# Editing a minibinder against a bacterial winged helix-turn-helix transcriptional regulator

Target, a bacterial winged helix-turn-helix transcriptional regulator: MHELPTTPRPTTEMFAERARVIKALAHPSRLLIVDELSRGERCVCELTELVGHDISTVSKHLAVLKRVGIVADEKRGLQVYYRLKTPCVLNFFACIENVLRDR

Starting binder: SMLDEFLRELAEIDPSDPARYKQRVKRLLYKYLDKFQEAIAAEGDDVENPSELEKQLDRDFNEIYRIAMEILNQ

Backbone model:
Amino acid sequence: MHELPTTPRPTTEMFAERARVIKALAHPSRLLIVDELSRGERCVCELTELVGHDISTVSKHLAVLKRVGIVADEKRGLQVYYRLKTPCVLNFFACIENVLRDR
Amino acid sequence: SMLDEFLRELAEIDPSDPARYKQRVKRLLYKYLDKFQEAIAAEGDDVENPSELEKQLDRDFNEIYRIAMEILNQ
């Protein structure tokens, strides 16, 4: 048999999942949060101070990022810390900066 | 309401040891952060255009945070 296994085409559902992850990054506050987390883990209070919105708003942004797997939380004693789970997203930011520079 | 539930649980925490009280209050705050995030999960990803239900949840959680931080900063 001459055939090698072929990679199946991505389905519409697979592209919808990819879009959901990309949409999670499509907000200025969420980009700022990811940038902050690239320099180390932070608790929600620290992120609220840095982002400058109500805790409810920052908590919603964190939930959006957590739901798609870009950030993770970890309970340590009496505090909850957030960390960047997929640091490869920073390569995407570098690509975006190239696009902005070449406009 | 989520605020009423928080206040009932807060009232059950023994305040006699301030350091231990603050530890329990912080744990309670993070419990309600989780509850808040679960409650808004069905509202979609549009943080800037909240529903009326979501606005009530926002007010409740912002008040929970204010109360907890007032205690934690004593």
């Amino acid at each position: 048999m001459h055939e090698l296994p072929t990679t199946p085409r991505p389905t519409t559902e697979m592209f919808a999942e990819r879009a959901r992850v990309i949409k999670a990054l499509a907000h200025p506050s969420r980009l700022l949060i990811v940038d902050e987390l690239s320099r180390g883990e932070r608790c929600v209070c620290e992120l609220t101070e840095l982002v400058g919105h109500d805790i409810s708003t920052v908590s919603k942004h964190l939930a959006v990022l957590k739901r798609v797997g870009i950030v993770a939380d970890e309970k340590r004693g009496l505090q909850v810390y957030y960390r960047l789970k997929t640091p490869c997203v920073l390569n995407f930011f570098a690509c975006i900066e190239n696009v902005l520079r070449d406009r | 309401s989520m605020l009423d539930e928080f206040l009932r649980e807060l009232a059950e925490i023994d305040p006699s040891d301030p350091a231990r009280y603050k530890q329990r209050v912080k744990r309670l705050l993070y419990k309600y952060l989780d509850k808040f995030q679960e409650a808004i999960a069905a509202e979609g990803d549009d943080v800037e255009n909240p529903s009326e239900l979501e606005k009530q949840l926002d007010r409740d959680f912002n008040e929970i945070y204010r109360i907890a931080m007032e205690i934690l900063n004593q």

All structures and outcomes here reflect a computer model's view of the interface, not laboratory measurements.

## 1. L33F/N62Q

Q: What happens when the binder's L33 (helix 2) and N62 (helix 3) both grow?

A: Predicted affinity decreases, so the starting design remains the incumbent, the best so far. L33 packs against target V44, while N62 touches target D54 and hydrogen-bonds to target S56. Larger side chains may disturb these fits, but the mutant cannot be placed reliably, and neither edit can be singled out.

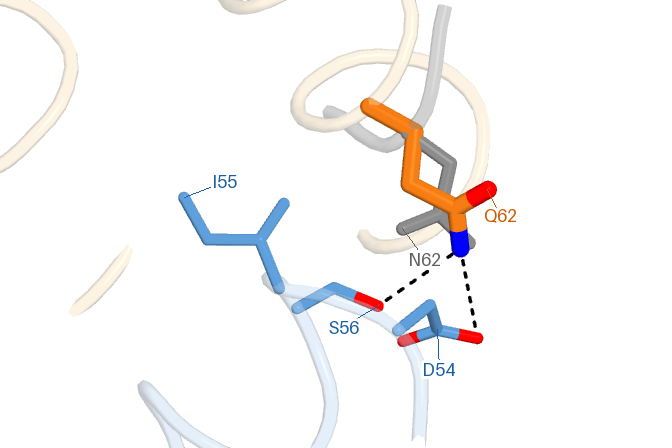
N62Q beside target D54, I55 and S56, with the old side chain gray, the new one orange and target residues blue. Throughout, dashed lines are the polar contacts of just the one model drawn; the description keeps to bonds found in a majority of the models.

## 2. Y65I

Q: Can isoleucine replace this tyrosine on binder helix 3?

A: Y65I is computed to be unfavorable and is dropped. The tyrosine rests against target C45 and I55. A shorter, branched side chain may not reach that patch, though the mutant's position is uncertain.

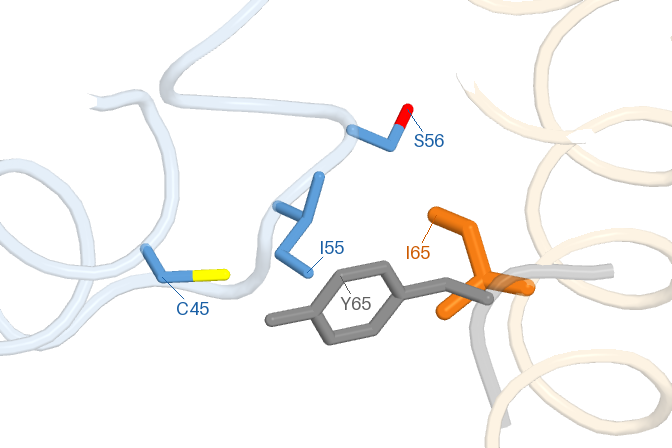
Y65I near target C45, I55 and S56.

## 3. Q23R/N62D

Q: What if the binder gains a positive charge on helix 2 and a negative one on helix 3?

A: Predicted affinity is about unchanged, and the incumbent stays. R23 touches target L78, as Q23 does. D62 keeps the hydrogen bonds to target S56, which may explain why it is tolerated beside the like charge of target D54.

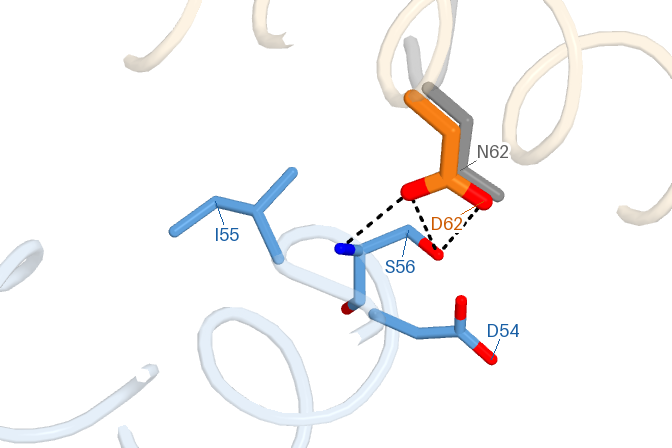
N62D near target D54, I55 and S56.

## 4. V47Y

Q: How does tyrosine fare in the binder's loop?

A: V47Y gives a poorer predicted binder and is set aside. Valine nestles against target K60 and H61. The ring may be too bulky there, but no dependable arrangement emerges to confirm this.

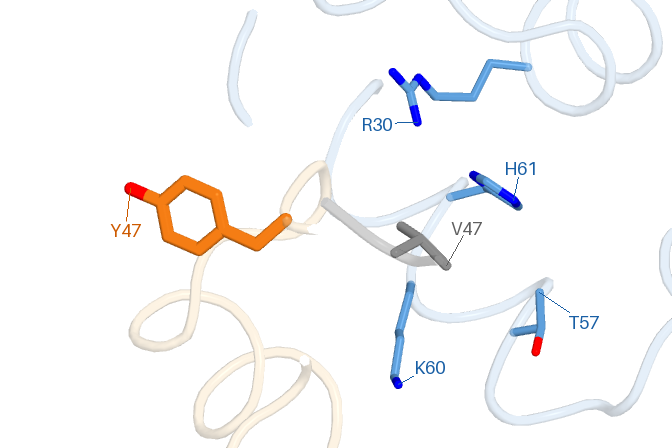
V47Y overlaid on the earlier design's pose, with target R30, T57, K60 and H61.

## 5. R27K

Q: Does exchanging positive side chains on binder helix 2 matter?

A: R27K is computed to be neutral and is not kept. Both residues lie against target L78, so charge and contact are preserved.

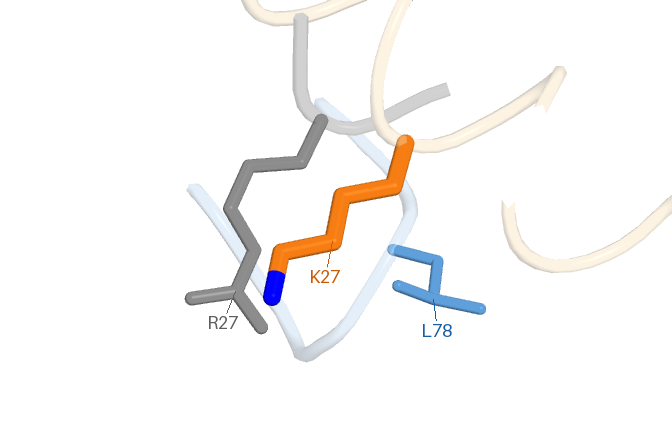
R27K beside target L78.

## 6. Y30S

Q: What follows from shrinking this tyrosine on binder helix 2 to serine?

A: Y30S roughly ties by the score, leaving the incumbent in place. Tyrosine contacts target V44, L78, Q79 and V80, whereas serine only grazes L78 and V80. Binder Y65 also loses target C45. The contacts do not explain why so much lost packing costs so little.

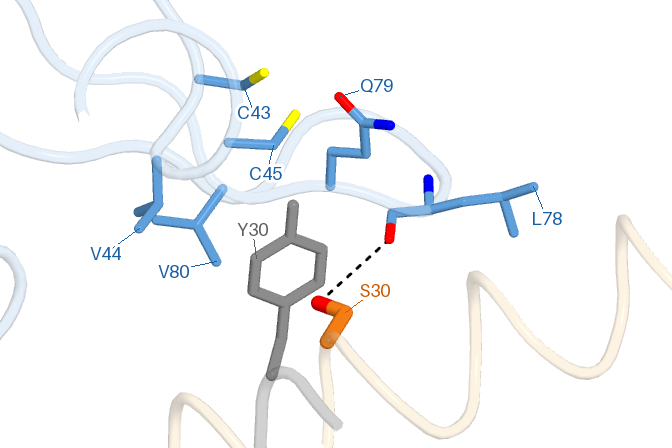
Y30S among target C43, V44, C45, L78, Q79 and V80.

## 7. Q37K

Q: How does lysine compare with glutamine at this site on binder helix 2?

A: Predicted affinity holds about steady, and Q37K is not adopted. A hydrogen bond to the backbone of target S59 gives way to a salt bridge with target D73 and a hydrogen bond to target Y82, apparently an even trade.

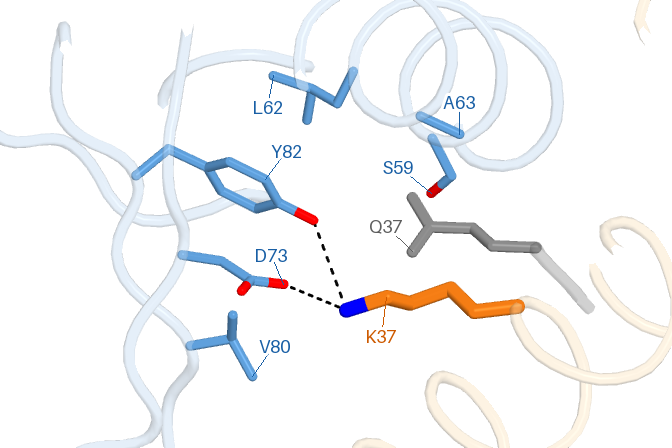
Q37K with target S59, L62, A63, D73, V80 and Y82.

## 8. E54K

Q: What does reversing this charge on binder helix 3 do?

A: E54K is predicted to destabilize the complex and is rejected. Glutamate forms a salt bridge with target K60. Lysine would remove that attraction and probably repel K60, although the mutant's geometry is unresolved.

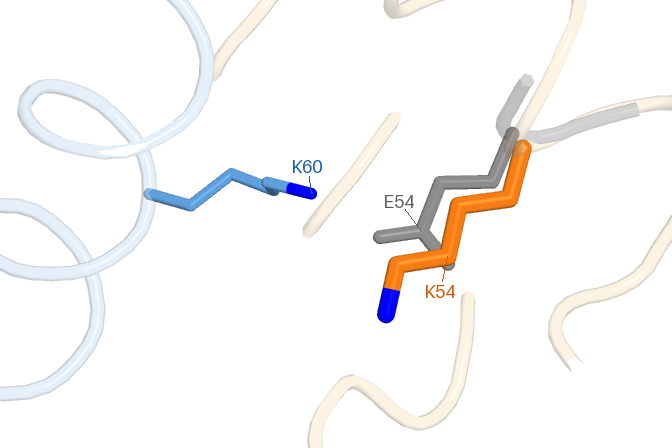
E54K beside target K60.

## 9. K26A/I40A

Q: What if two side chains on binder helix 2 are trimmed to alanine?

A: Predicted affinity increases greatly, and this mutant becomes the incumbent. K26 only brushes target L78 and Q79, whereas A26 settles against L78. A40 retains the contact with target K60.

Binder Y30 now touches target K75 and hydrogen-bonds to the backbone of target G77 and Q79. Meanwhile binder Q23 and R27 leave target L78, and binder E54 stops packing against target K60. Smaller side chains may let the helix seat better, but neither edit can be credited alone.

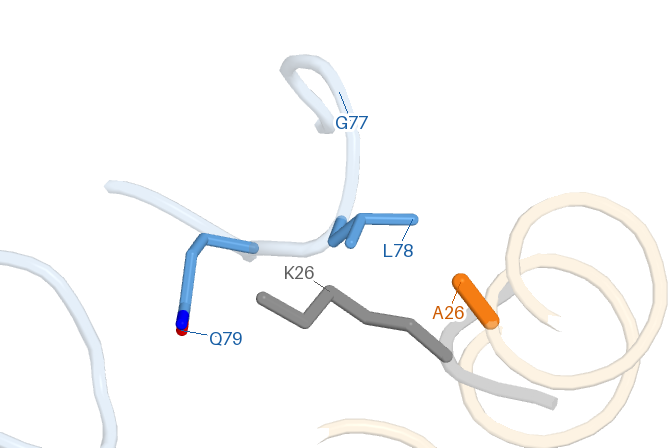
K26A near target G77, L78 and Q79.

## 10. D58W/N62H

Q: How do two aromatic side chains fare on binder helix 3?

A: The mutant is far inferior by the score and is discarded. W58 contacts target S56 and K60 but lacks aspartate's salt bridge to K60. H62 lies against target D54 and I55, giving up asparagine's hydrogen bonds to the side chains of target D54 and S56.

New backbone hydrogen bonds appear, yet binder F36, E48 and F61 lose packing with target K60, H27 and I55, respectively. The rings probably sacrifice well-matched polar contacts and shift the interface, though their separate effects are unknown.

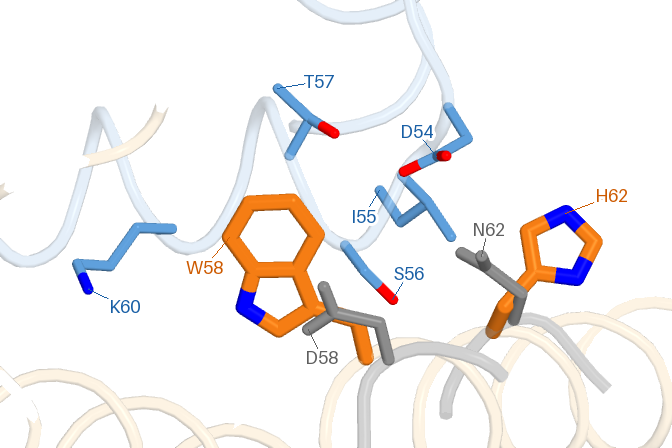
D58W/N62H with target D54, I55, S56, T57 and K60.

## 11. A41L

Q: What comes of extending this alanine on binder helix 2 to leucine?

A: A41L is predicted to stabilize the complex and joins the incumbent. Alanine scarcely reaches target R67, while leucine covers target A63, V64 and R67. Binder D45 also gains packing against R67. Leucine seems to fill spare room along the target helix with nonpolar surface.

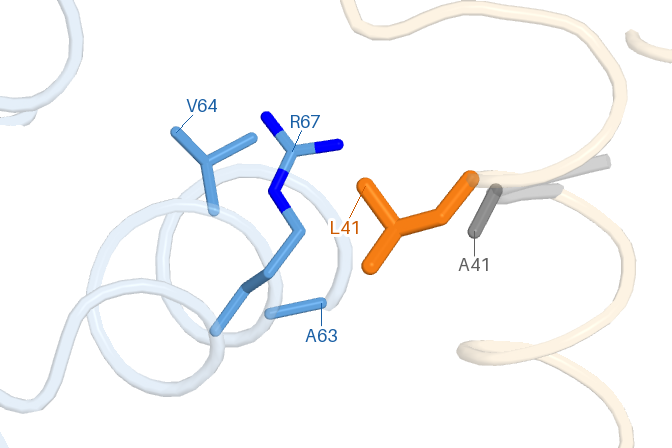
A41L near target A63, V64 and R67.

## 12. K22W

Q: What happens when tryptophan replaces this lysine on binder helix 2?

A: Predicted affinity decreases sharply, so K22 stays. Lysine makes only a glancing contact with target L78. The rigid ring may not fit there, but without a trustworthy model of the mutant, the cause remains open.

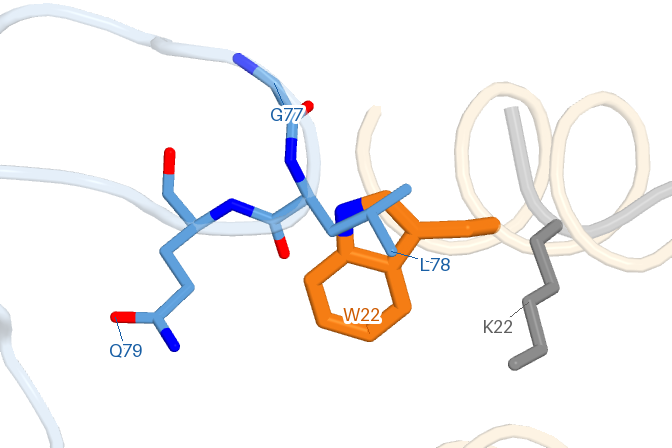
K22W overlaid on the earlier design's pose, with target G77, L78 and Q79.

## 13. F61L

Q: Can leucine stand in for phenylalanine on binder helix 3?

A: F61L gives a comparable predicted binder and is not carried forward. Leucine keeps the contact with target I55 and adds target S56, suggesting that a ring is unnecessary. Elsewhere, binder Y30 and Q37 gain hydrogen bonds, while binder L33 and L41 lose some packing.

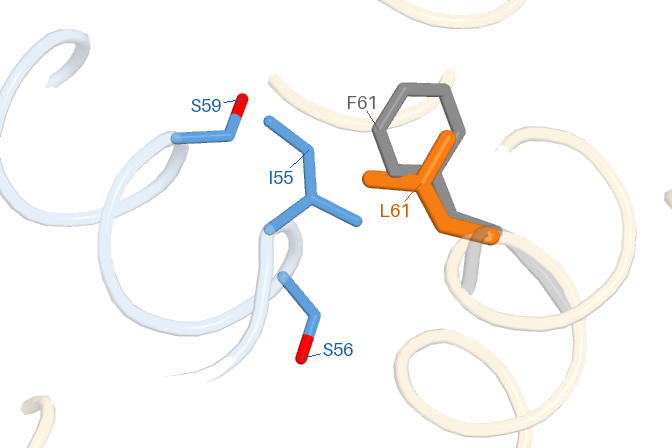
F61L near target I55, S56 and S59.

## 14. L41F

Q: How does phenylalanine compare with leucine at binder position 41?

A: L41F is computed to be strongly unfavorable, and leucine remains. The ring touches target R67 but loses target A63 and V64. Binder F61 gains target S56, but binder D45 loses both its packing and its salt bridge with R67. The site apparently rewards leucine's shape more than sheer size.

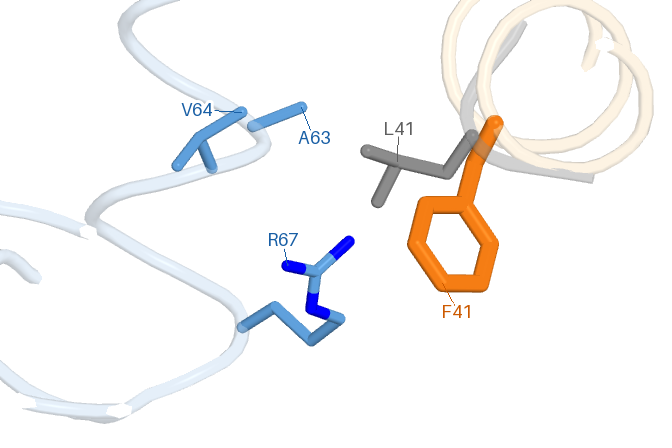
L41F near target A63, V64 and R67.

## 15. V47P

Q: What does proline do in the binder's loop?

A: V47P is inferior by the score and is dropped. Proline keeps valine's contacts with target K60 and H61 but loses target T57. Binder E48 switches its hydrogen bonding from target H27 to target S29 and H53, and binder D45 loses its salt bridge with target R67. Proline's constrained backbone may reshape the loop.

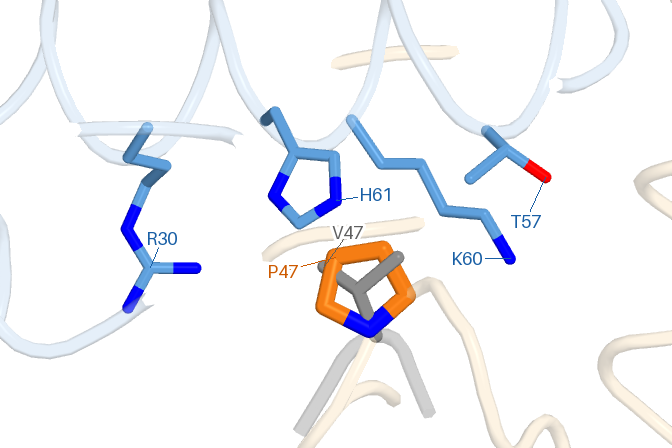
V47P with target R30, T57, K60 and H61.

## 16. R27D

Q: What if position 27 on binder helix 2 turns negative?

A: Predicted affinity increases, and R27D joins the incumbent. Arginine has no stable target partner at this stage, whereas aspartate forms a salt bridge with target K75. That attraction seems to outweigh binder Y30's lost hydrogen bonds to the backbone of target G77 and Q79.

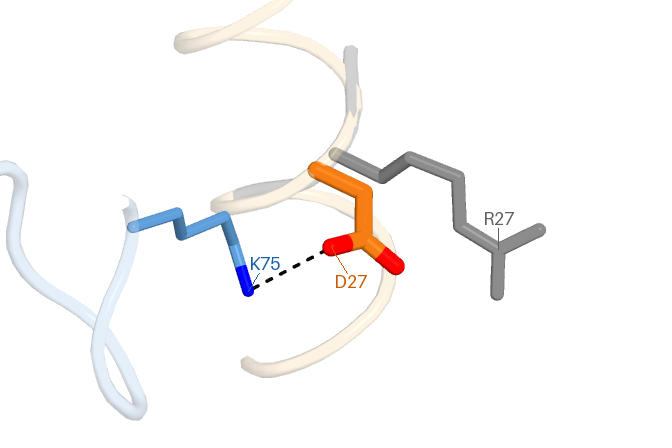
R27D beside target K75.

## The resulting design

The best design overall carries K26A/R27D/I40A/A41L. It is a far better predicted binder than the start, and its interface is modelled with confidence.

Final binder: SMLDEFLRELAEIDPSDPARYKQRVADLLYKYLDKFQEAALAEGDDVENPSELEKQLDRDFNEIYRIAMEILNQ

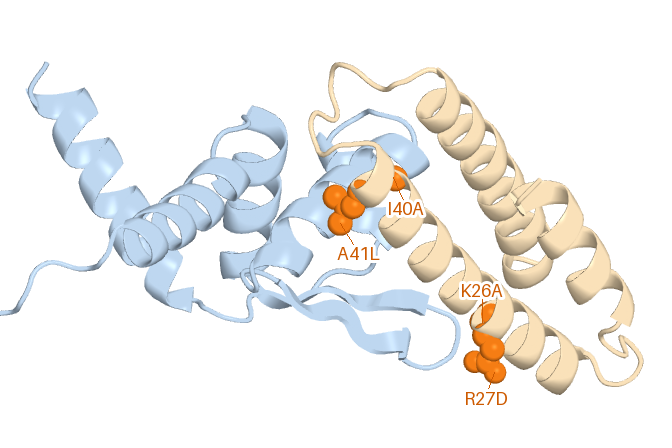
The final complex, with the target pale blue, the binder pale orange and side chains that differ from the start as orange spheres.

## What this target wants from a binder

The predictions favor acidic side chains facing the target's positive ones: binder D27 at target K75, binder D45 at target R67, and binder E54 and D58 at target K60. Compact polar groups complete this network, notably binder N62 at target D54 and S56.

For packing, they favor nonpolar side chains of fitting size. On the binder, these are alanines at 26 and 40 (tested only together), leucine at 41 and valine at 47. Binder F36 lies across target S56, S59 and K60, while binder F61 and Y65 cover target I55. Binder positions 30, 37 and 61 each tolerate the one substitution tried.

The predictions argue against large rings at binder positions 22, 41 and 47, proline at 47, lysine at 54 and isoleucine at 65, as well as the paired enlargements L33F/N62Q and D58W/N62H.